# Reading an antibody interface with a translation initiation factor

The target is a translation initiation factor from Saprospiraceae, possibly a single domain of it.

Target sequence: MAKKLNNLSDLSMAYSTHSHEPEVQDMMKNSNYSNQVVRVQLDSKLRGGKAVTKVLGLNLMEKELESLAKEFKQKCGVGGSSKEGIIIIQGDHVEKIIALLIAKGFKNTKRTGG

Starting antibody Fv, with its heavy chain (HC) and light chain (LC) each numbered sequentially: VH: QVQLQESGPGLVKPSETLSLTCTVSGFSISFYFWHWVRQAPGKGLEWLGVISAGGTTNYNTPFTSRLTISVDTSKNQFSLKLSSVTAADTAVYYCARGSSSRPYHWGQGTLVTVSS VL: EIVLTQSPDFQSVTPKEKVTITCRASQSIDKYLHWYQQKPDQSPKLLIKHAKELQSGIPSRFSGSGSGTDFTLTINSLEAEDAATYYCQQSSSSPPTFGQGTKLEIK

Modelled complex:
Amino acid sequence: MAKKLNNLSDLSMAYSTHSHEPEVQDMMKNSNYSNQVVRVQLDSKLRGGKAVTKVLGLNLMEKELESLAKEFKQKCGVGGSSKEGIIIIQGDHVEKIIALLIAKGFKNTKRTGG
Amino acid sequence: QVQLQESGPGLVKPSETLSLTCTVSGFSISFYFWHWVRQAPGKGLEWLGVISAGGTTNYNTPFTSRLTISVDTSKNQFSLKLSSVTAADTAVYYCARGSSSRPYHWGQGTLVTVSS
Amino acid sequence: EIVLTQSPDFQSVTPKEKVTITCRASQSIDKYLHWYQQKPDQSPKLLIKHAKELQSGIPSRFSGSGSGTDFTLTINSLEAEDAATYYCQQSSSSPPTFGQGTKLEIK
């Protein structure tokens, strides 16, 4: 199992013989996650009466945002997307998504709206 | 429809702080991501930084010690302060709404000249 | 940081011609490459996101292609109003960066 540690290129250079790092760059980004104000809300108007769960305020590069959206879709077993910094997941999964975000280090995550 | 308008002094003395405000109308600043990008005369676009509605910032590396971006939700505005300016900071400054990493709706831009 | 190198820097073109502008990234950026148009004395306008996705209201003569490190903006049958400077921008890695620009002028 490859390690998920990355302290920028300095860490990679210092430990070139220790290249066990899928997603190695996430360590430094994770230190910034606790500062992000993330809101999770249920929105039933966008889908003609079918609810969606929206995740707002994630200040992530697009690749990381799409990866996170993919994980939420997989763990909730539903469809979804990401668009303009917002993750949209079919159905009501607000509490599960809050738990996932907090576990990833987004400690300033709360329910909002509806 | 969203409209963005930059405002602030057009002339700033060397070593002082450049200060600009972007006023957002037609949309709440409490959502999406708000960018500052600049363009020196005759040159290309240079991304300066972004702020989320919740106040989380990401700055381009050369500016981390001099740049502050802030949001004022009560006025539906976000702002830029760039300290210790030199002639190299002379540029048109644009504000924009977008994703966290891609500007989309741009303001008209405002020229700031750094000169004695 | 990821450097984007555009080619050519400048091109003088005749209306109705097919125009191709390239953008090369210093490392792979997958699909996370976007194209902007900036007409003289105007702010930039997003034309294409994610290499190939034409934005609403942009004429179909504009198209984008590529992935990884090599990307192309194509204008089929150039119109006079397409005289502008074109920029690529990547959103794969922080900080977001722009290419140096390609200026198109009409003969």

No experimental data stand behind these structures or binding outcomes; all are predictions.

## Step 1

Is the variant with LC Y32→I and LC S94→F predicted to bind more strongly or more weakly than the starting design?

More weakly. LC Y32, in CDR-L1, lies against the target's helical residues E62, K63 and E66 and hydrogen-bonds to E66, while LC S94, in CDR-L3, rests on target M61. The variant cannot be placed reliably, so its contacts are unknown. Losing the tyrosine's ring and hydroxyl may hurt, as may adding bulk beside M61. The starting design remains the current lead.

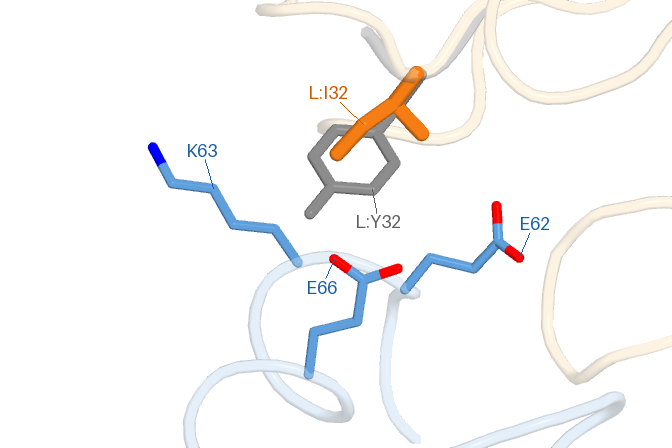
LC Y32→I laid onto the earlier pose beside target E62, K63 and E66, with the old side chain gray, the new one orange and target residues blue. Only one of the repeated predictions is pictured each time, with dashes for its possible hydrogen bonds; the text counts only contacts that most of the models share.

## Step 2

Are HC F31→M and HC Y104→K, taken together, favourable or unfavourable for predicted binding?

Highly favourable. In CDR-H1, HC F31 leans on target L56, whereas the more flexible methionine settles on target I86. HC position 104, in CDR-H3, only grazes target E84 before and after, and HC T56 loses its hydrogen bond to the backbone of target N35. These contacts do not explain so large a gain, and neither mutation can be credited alone. Both are carried forward.

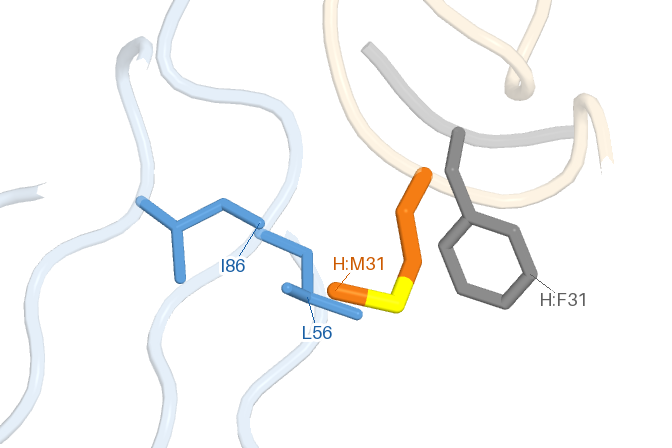
HC F31→M with target L56 and I86.

## Step 3

Would HC G98→N with HC H105→N make a stronger or a weaker candidate than the current lead?

Weaker, the prediction suggests. Both original CDR-H3 residues sit at the fringe of target E84. HC N98 now presses against it, but HC N105 finds no lasting contact and HC M31 comes off target I86. Replacing glycine may restrict the loop's shape, though either mutation could be responsible. Neither is kept.

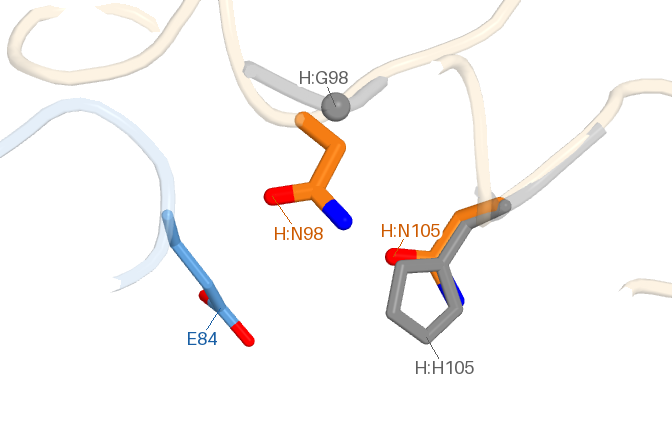
HC G98→N and HC H105→N near target E84, with the old binder laid onto the new pose.

## Step 4

If HC M31→E and LC S92→F go into the binder, is the modelled complex more or less stable?

More stable. HC position 31 leaves target I86 for L56 and forms a salt bridge with target K54. Glutamate plausibly suits this strand because its methylenes can lie on the leucine while its charge reaches the lysine. LC S92, in CDR-L3, skims target M61, and the phenylalanine only skims M61 and K63, although a contribution cannot be excluded. HC T56 also regains its bond to the target N35 backbone. This variant becomes the current lead.

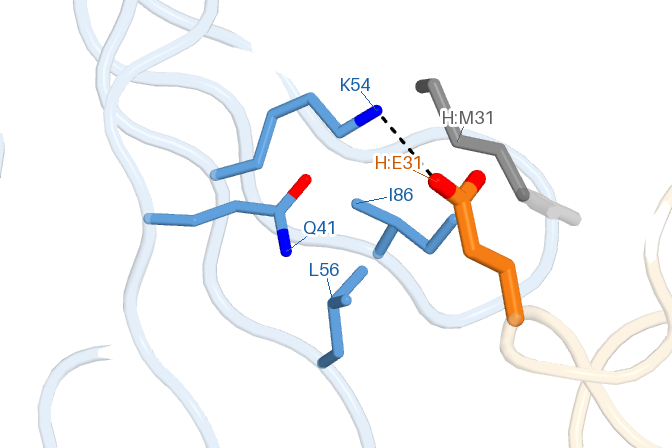
HC M31→E with target Q41, K54, L56 and I86.

## Step 5

Is the variant with HC N58→Q and HC S99→G a stronger or weaker predicted binder than the current lead?

Neither; it is about on par. HC N58, in CDR-H2, hardly reaches target N6 and N59, while the longer glutamine lies against N59 and hydrogen-bonds to it. Meanwhile, glycine gives up the packing of HC S99 on target E84, and a backbone hydrogen bond between HC T56 and target N59 disappears. Gains and losses may cancel, and the lead is unchanged.

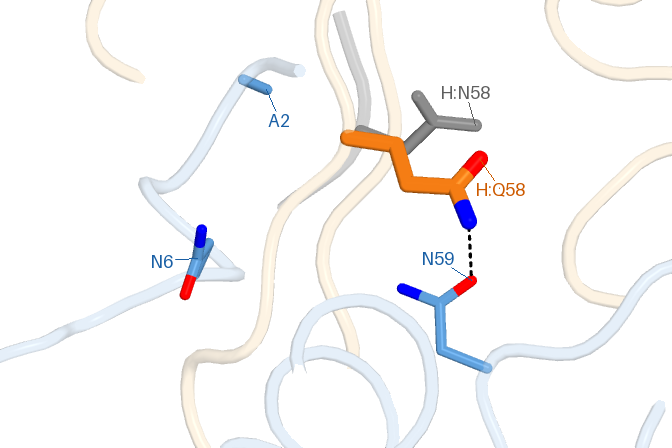
HC N58→Q with target A2, N6 and N59.

## Step 6

Is pairing HC F33→N with HC S52→I expected to be favourable or unfavourable for binding?

Favourable. HC F33, in CDR-H1, covers target G57, L58, N59 and G85; asparagine instead hydrogen-bonds to the backbone of target E84. In CDR-H2, HC S52 has no stable contact, but isoleucine lies on target G57 and N59. The mutations may be complementary, with isoleucine taking over surface that the ring vacates.

Nearby, HC N58 gains a hydrogen bond to target N59, as does HC H105 to target E84. HC T56 trades its bonds with target N35 and N59 for packing on N59, and HC Y32 slips off E84. Both mutations join the current lead.

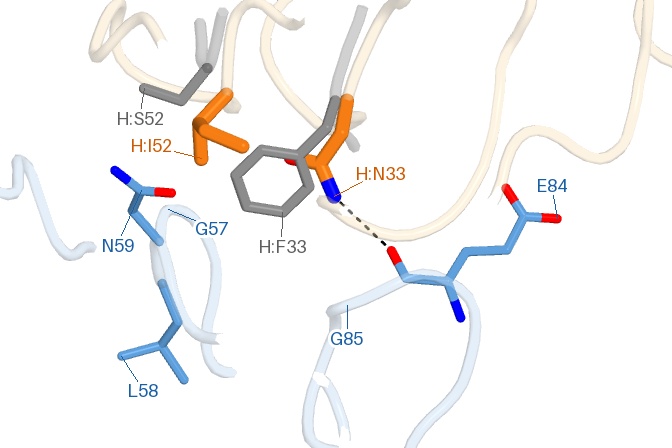
HC F33→N and HC S52→I with target G57, L58, N59, E84 and G85.

## Step 7

Would HC G54→A with HC G98→R give a stronger or a weaker candidate for binding?

Much weaker, by prediction. HC position 54, in CDR-H2, only brushes target V37 either way. HC R98 packs against target E84 and hydrogen-bonds to its backbone, where glycine has little contact, but the binder now sits in a different pose. The original arrangement may have no room for arginine. Both mutations are dropped.

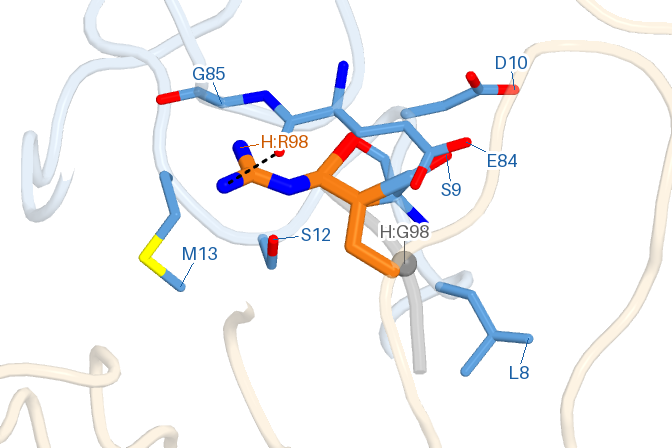
HC G98→R with target L8, S9, D10, S12, M13, E84 and G85, with the old binder laid onto the new pose.

## Step 8

With LC Y32→I and LC S93→F in place, is the computed complex more or less stable?

Far less stable. In the current lead, LC Y32 holds the target helix at E62, K63 and E66, while LC S93, in CDR-L3, scarcely meets target M61. No dependable pose emerges for the variant. The same happens in step 1, casting suspicion on the shared LC Y32→I, although each variant also adds a phenylalanine. The lead stands.

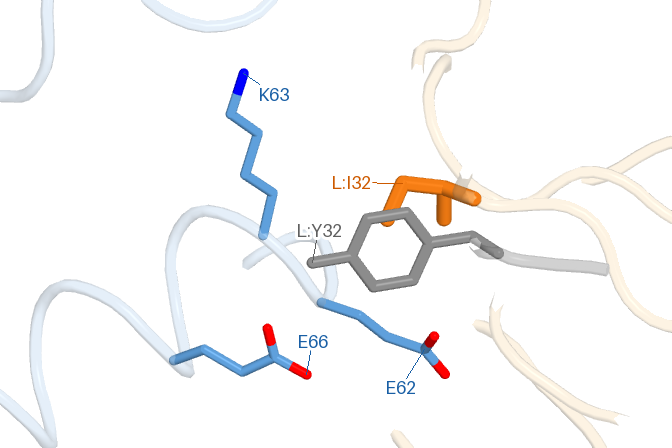
LC Y32→I with target E62, K63 and E66.

## Step 9

Is the variant with LC Y32→T and LC H50→G expected to be a stronger or weaker binder than the current lead?

Weaker. The short threonine retains only a glancing contact with target K63. In CDR-L2, glycine loses both the packing and the hydrogen bond that LC H50 offers target E62. The salt bridge from LC K31 to target E66 also goes, along with the contact of LC S94 with target M61. New packing of LC D30 on K63 apparently cannot make up for a less covered helix, and neither mutation is retained.

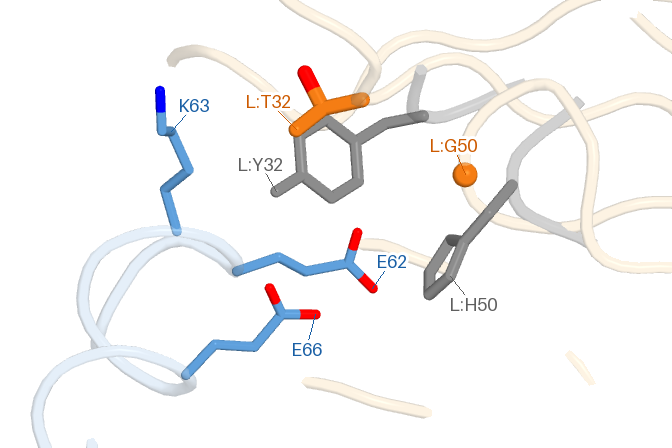
LC Y32→T and LC H50→G with target E62, K63 and E66.

## Step 10

Are HC E31→K and HC I52→S jointly favourable or unfavourable for modelled binding?

Unfavourable. In the current lead, HC E31 rests on target L56, though its earlier salt bridge is no longer evident. Lysine merely grazes target Q41, L56 and I86, perhaps repelled by target K54. HC S52 keeps contact with target N59 and swaps isoleucine's packing on target G57 for a hydrogen bond to its backbone. HC T56 and HC S100 regain contacts with N59, while HC N58 loses its bond there. Lost nonpolar packing may outweigh the gains, and the lead is unchanged.

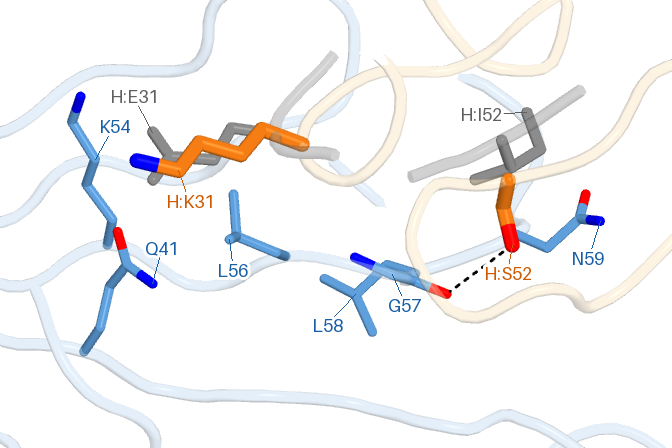
HC I52→S and HC E31→K with target Q41, K54, L56, G57, L58 and N59.

## Step 11

Would HC R97→E with HC R102→P make a stronger or a weaker candidate?

Far weaker, it appears from the prediction. These CDR-H3 arginines form salt bridges, HC R97 with target E84 and HC R102 with target E62. The variant has no trustworthy pose, so the explanation is an inference: glutamate would face a like charge, and proline removes a positive charge while constraining the backbone. The current lead keeps its arginines.

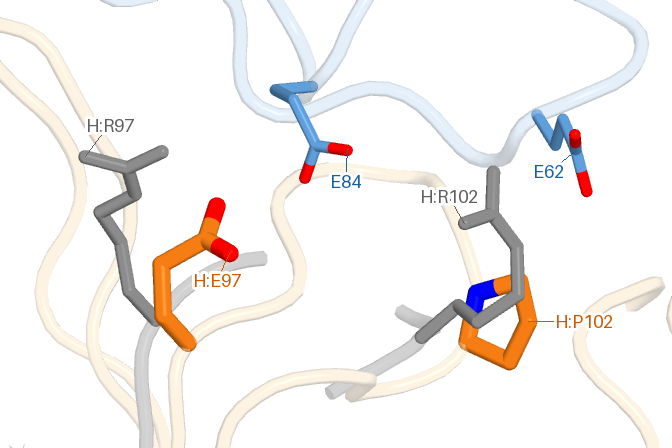
HC R97→E and HC R102→P with target E62 and E84.

## Step 12

If the binder takes on HC A53→L and LC S91→H, is the predicted complex more or less stable?

Much less stable. In CDR-H2, leucine turns alanine's faint contacts into packing on target R39, L56 and G57, but HC E31 loses L56. In CDR-L3, histidine still touches target E62 but lacks the hydrogen bond of LC S91. New hydrogen bonds link HC S99 to target E62 and LC H50 to target E66, so the contacts alone explain the drop poorly; crowding is one possibility. Neither mutation goes forward.

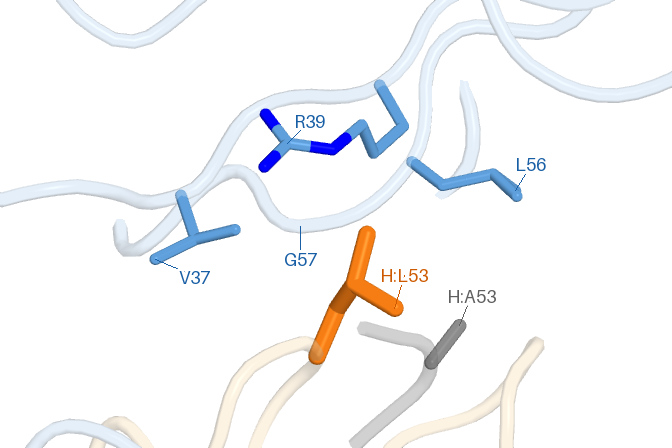
HC A53→L with target V37, R39, L56 and G57.

## Step 13

Is the variant with LC Y32→F and LC S91→K computed to bind more strongly or more weakly than the current lead?

Far more weakly. Phenylalanine stays on target E62 and K63 but, lacking the hydroxyl, loses E66. LC K91 packs against E62, forming a salt bridge and a backbone-to-backbone hydrogen bond with it. However, HC R102 loses its own bridge to E62, HC S100 its bond to the target L60 backbone, and HC S99 its packing on target E84. The lysine may displace CDR-H3 by competing for the same glutamate. The lead stays as it is.

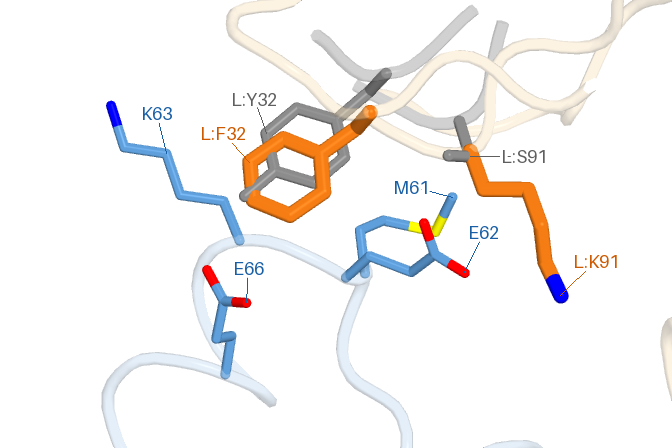
LC Y32→F and LC S91→K with target M61, E62, K63 and E66.

## Step 14

Is combining HC S99→Y with LC D30→H predicted to be favourable or unfavourable for binding?

Strongly unfavourable. HC S99 sits against target E84, whereas tyrosine spreads across target E62, L65, K83, E84 and G85 and hydrogen-bonds to the S82 backbone. LC S91, however, stops packing on E62, and in CDR-L1 histidine forfeits the salt bridge between LC D30 and target K63. The lost charge pair, crowding by the ring, or both may be responsible. The pair is set aside.

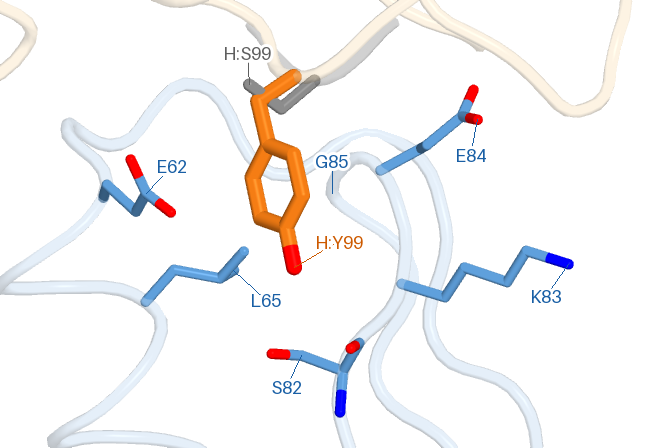
HC S99→Y with target E62, L65, S82, K83, E84 and G85.

## Step 15

Would HC G54→Y with HC S99→R yield a stronger or a weaker candidate for binding?

Much weaker, the modelling suggests. HC Y54 lies on target V37, R39 and L56, where glycine only brushes V37. HC R99 keeps contact with target E84 and adds packing and a salt bridge with target E62. In exchange, HC E31 leaves L56, and the hydrogen bonds from HC N33 to the E84 backbone and from HC N58 to target N59 break. The larger side chains seem to unsettle their neighbours, and neither is adopted.

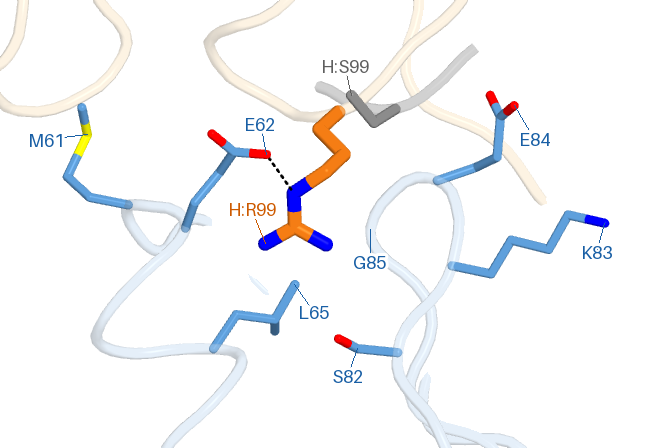
HC S99→R with target M61, E62, L65, S82, K83, E84 and G85.

## What this target wants from a binder

The best design overall comes from step 6 and is predicted to bind far better than the start. It differs by HC F31→E, HC F33→N, HC S52→I, HC Y104→K and LC S92→F.

Its sequence: VH: QVQLQESGPGLVKPSETLSLTCTVSGFSISEYNWHWVRQAPGKGLEWLGVIIAGGTTNYNTPFTSRLTISVDTSKNQFSLKLSSVTAADTAVYYCARGSSSRPKHWGQGTLVTVSS VL: EIVLTQSPDFQSVTPKEKVTITCRASQSIDKYLHWYQQKPDQSPKLLIKHAKELQSGIPSRFSGSGSGTDFTLTINSLEAEDAATYYCQQSFSSPPTFGQGTKLEIK

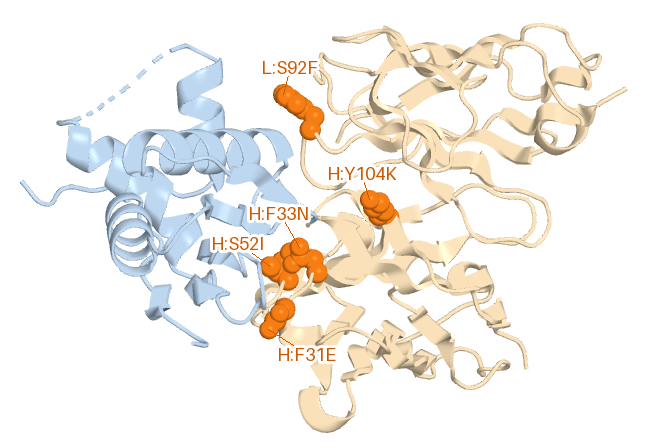
The whole final complex, with the target pale blue, the binder pale orange and side chains that differ from the start as orange spheres.

At the target helix, the predictions favour tyrosine at LC position 32 flanked by complementary charges: LC D30 for target K63 and LC K31 for target E66. Target E62 takes a positive charge from HC R102 and hydrogen bonds from polar LC H34, LC H50 and LC S91.

Along the target's strands and loops, they favour HC E31 on L56, aromatic HC Y32 on I86 and nonpolar HC I52 over G57 and N59. Polar HC T56 and HC N58 also meet N59, while small HC S100 meets the L60 backbone and HC S101 and LC S94 meet M61. Target E84 pairs with positive HC R97, polar HC N33 and HC H105, and compact HC S99.

The predictions disfavour variants that replace LC Y32, remove the CDR-H3 arginines, or enlarge HC A53, HC G54, HC G98, HC S99 or LC S91. Because the mutations come in pairs, these are patterns rather than isolated effects. Together they suggest that a new contact is worth little when it disrupts those around it.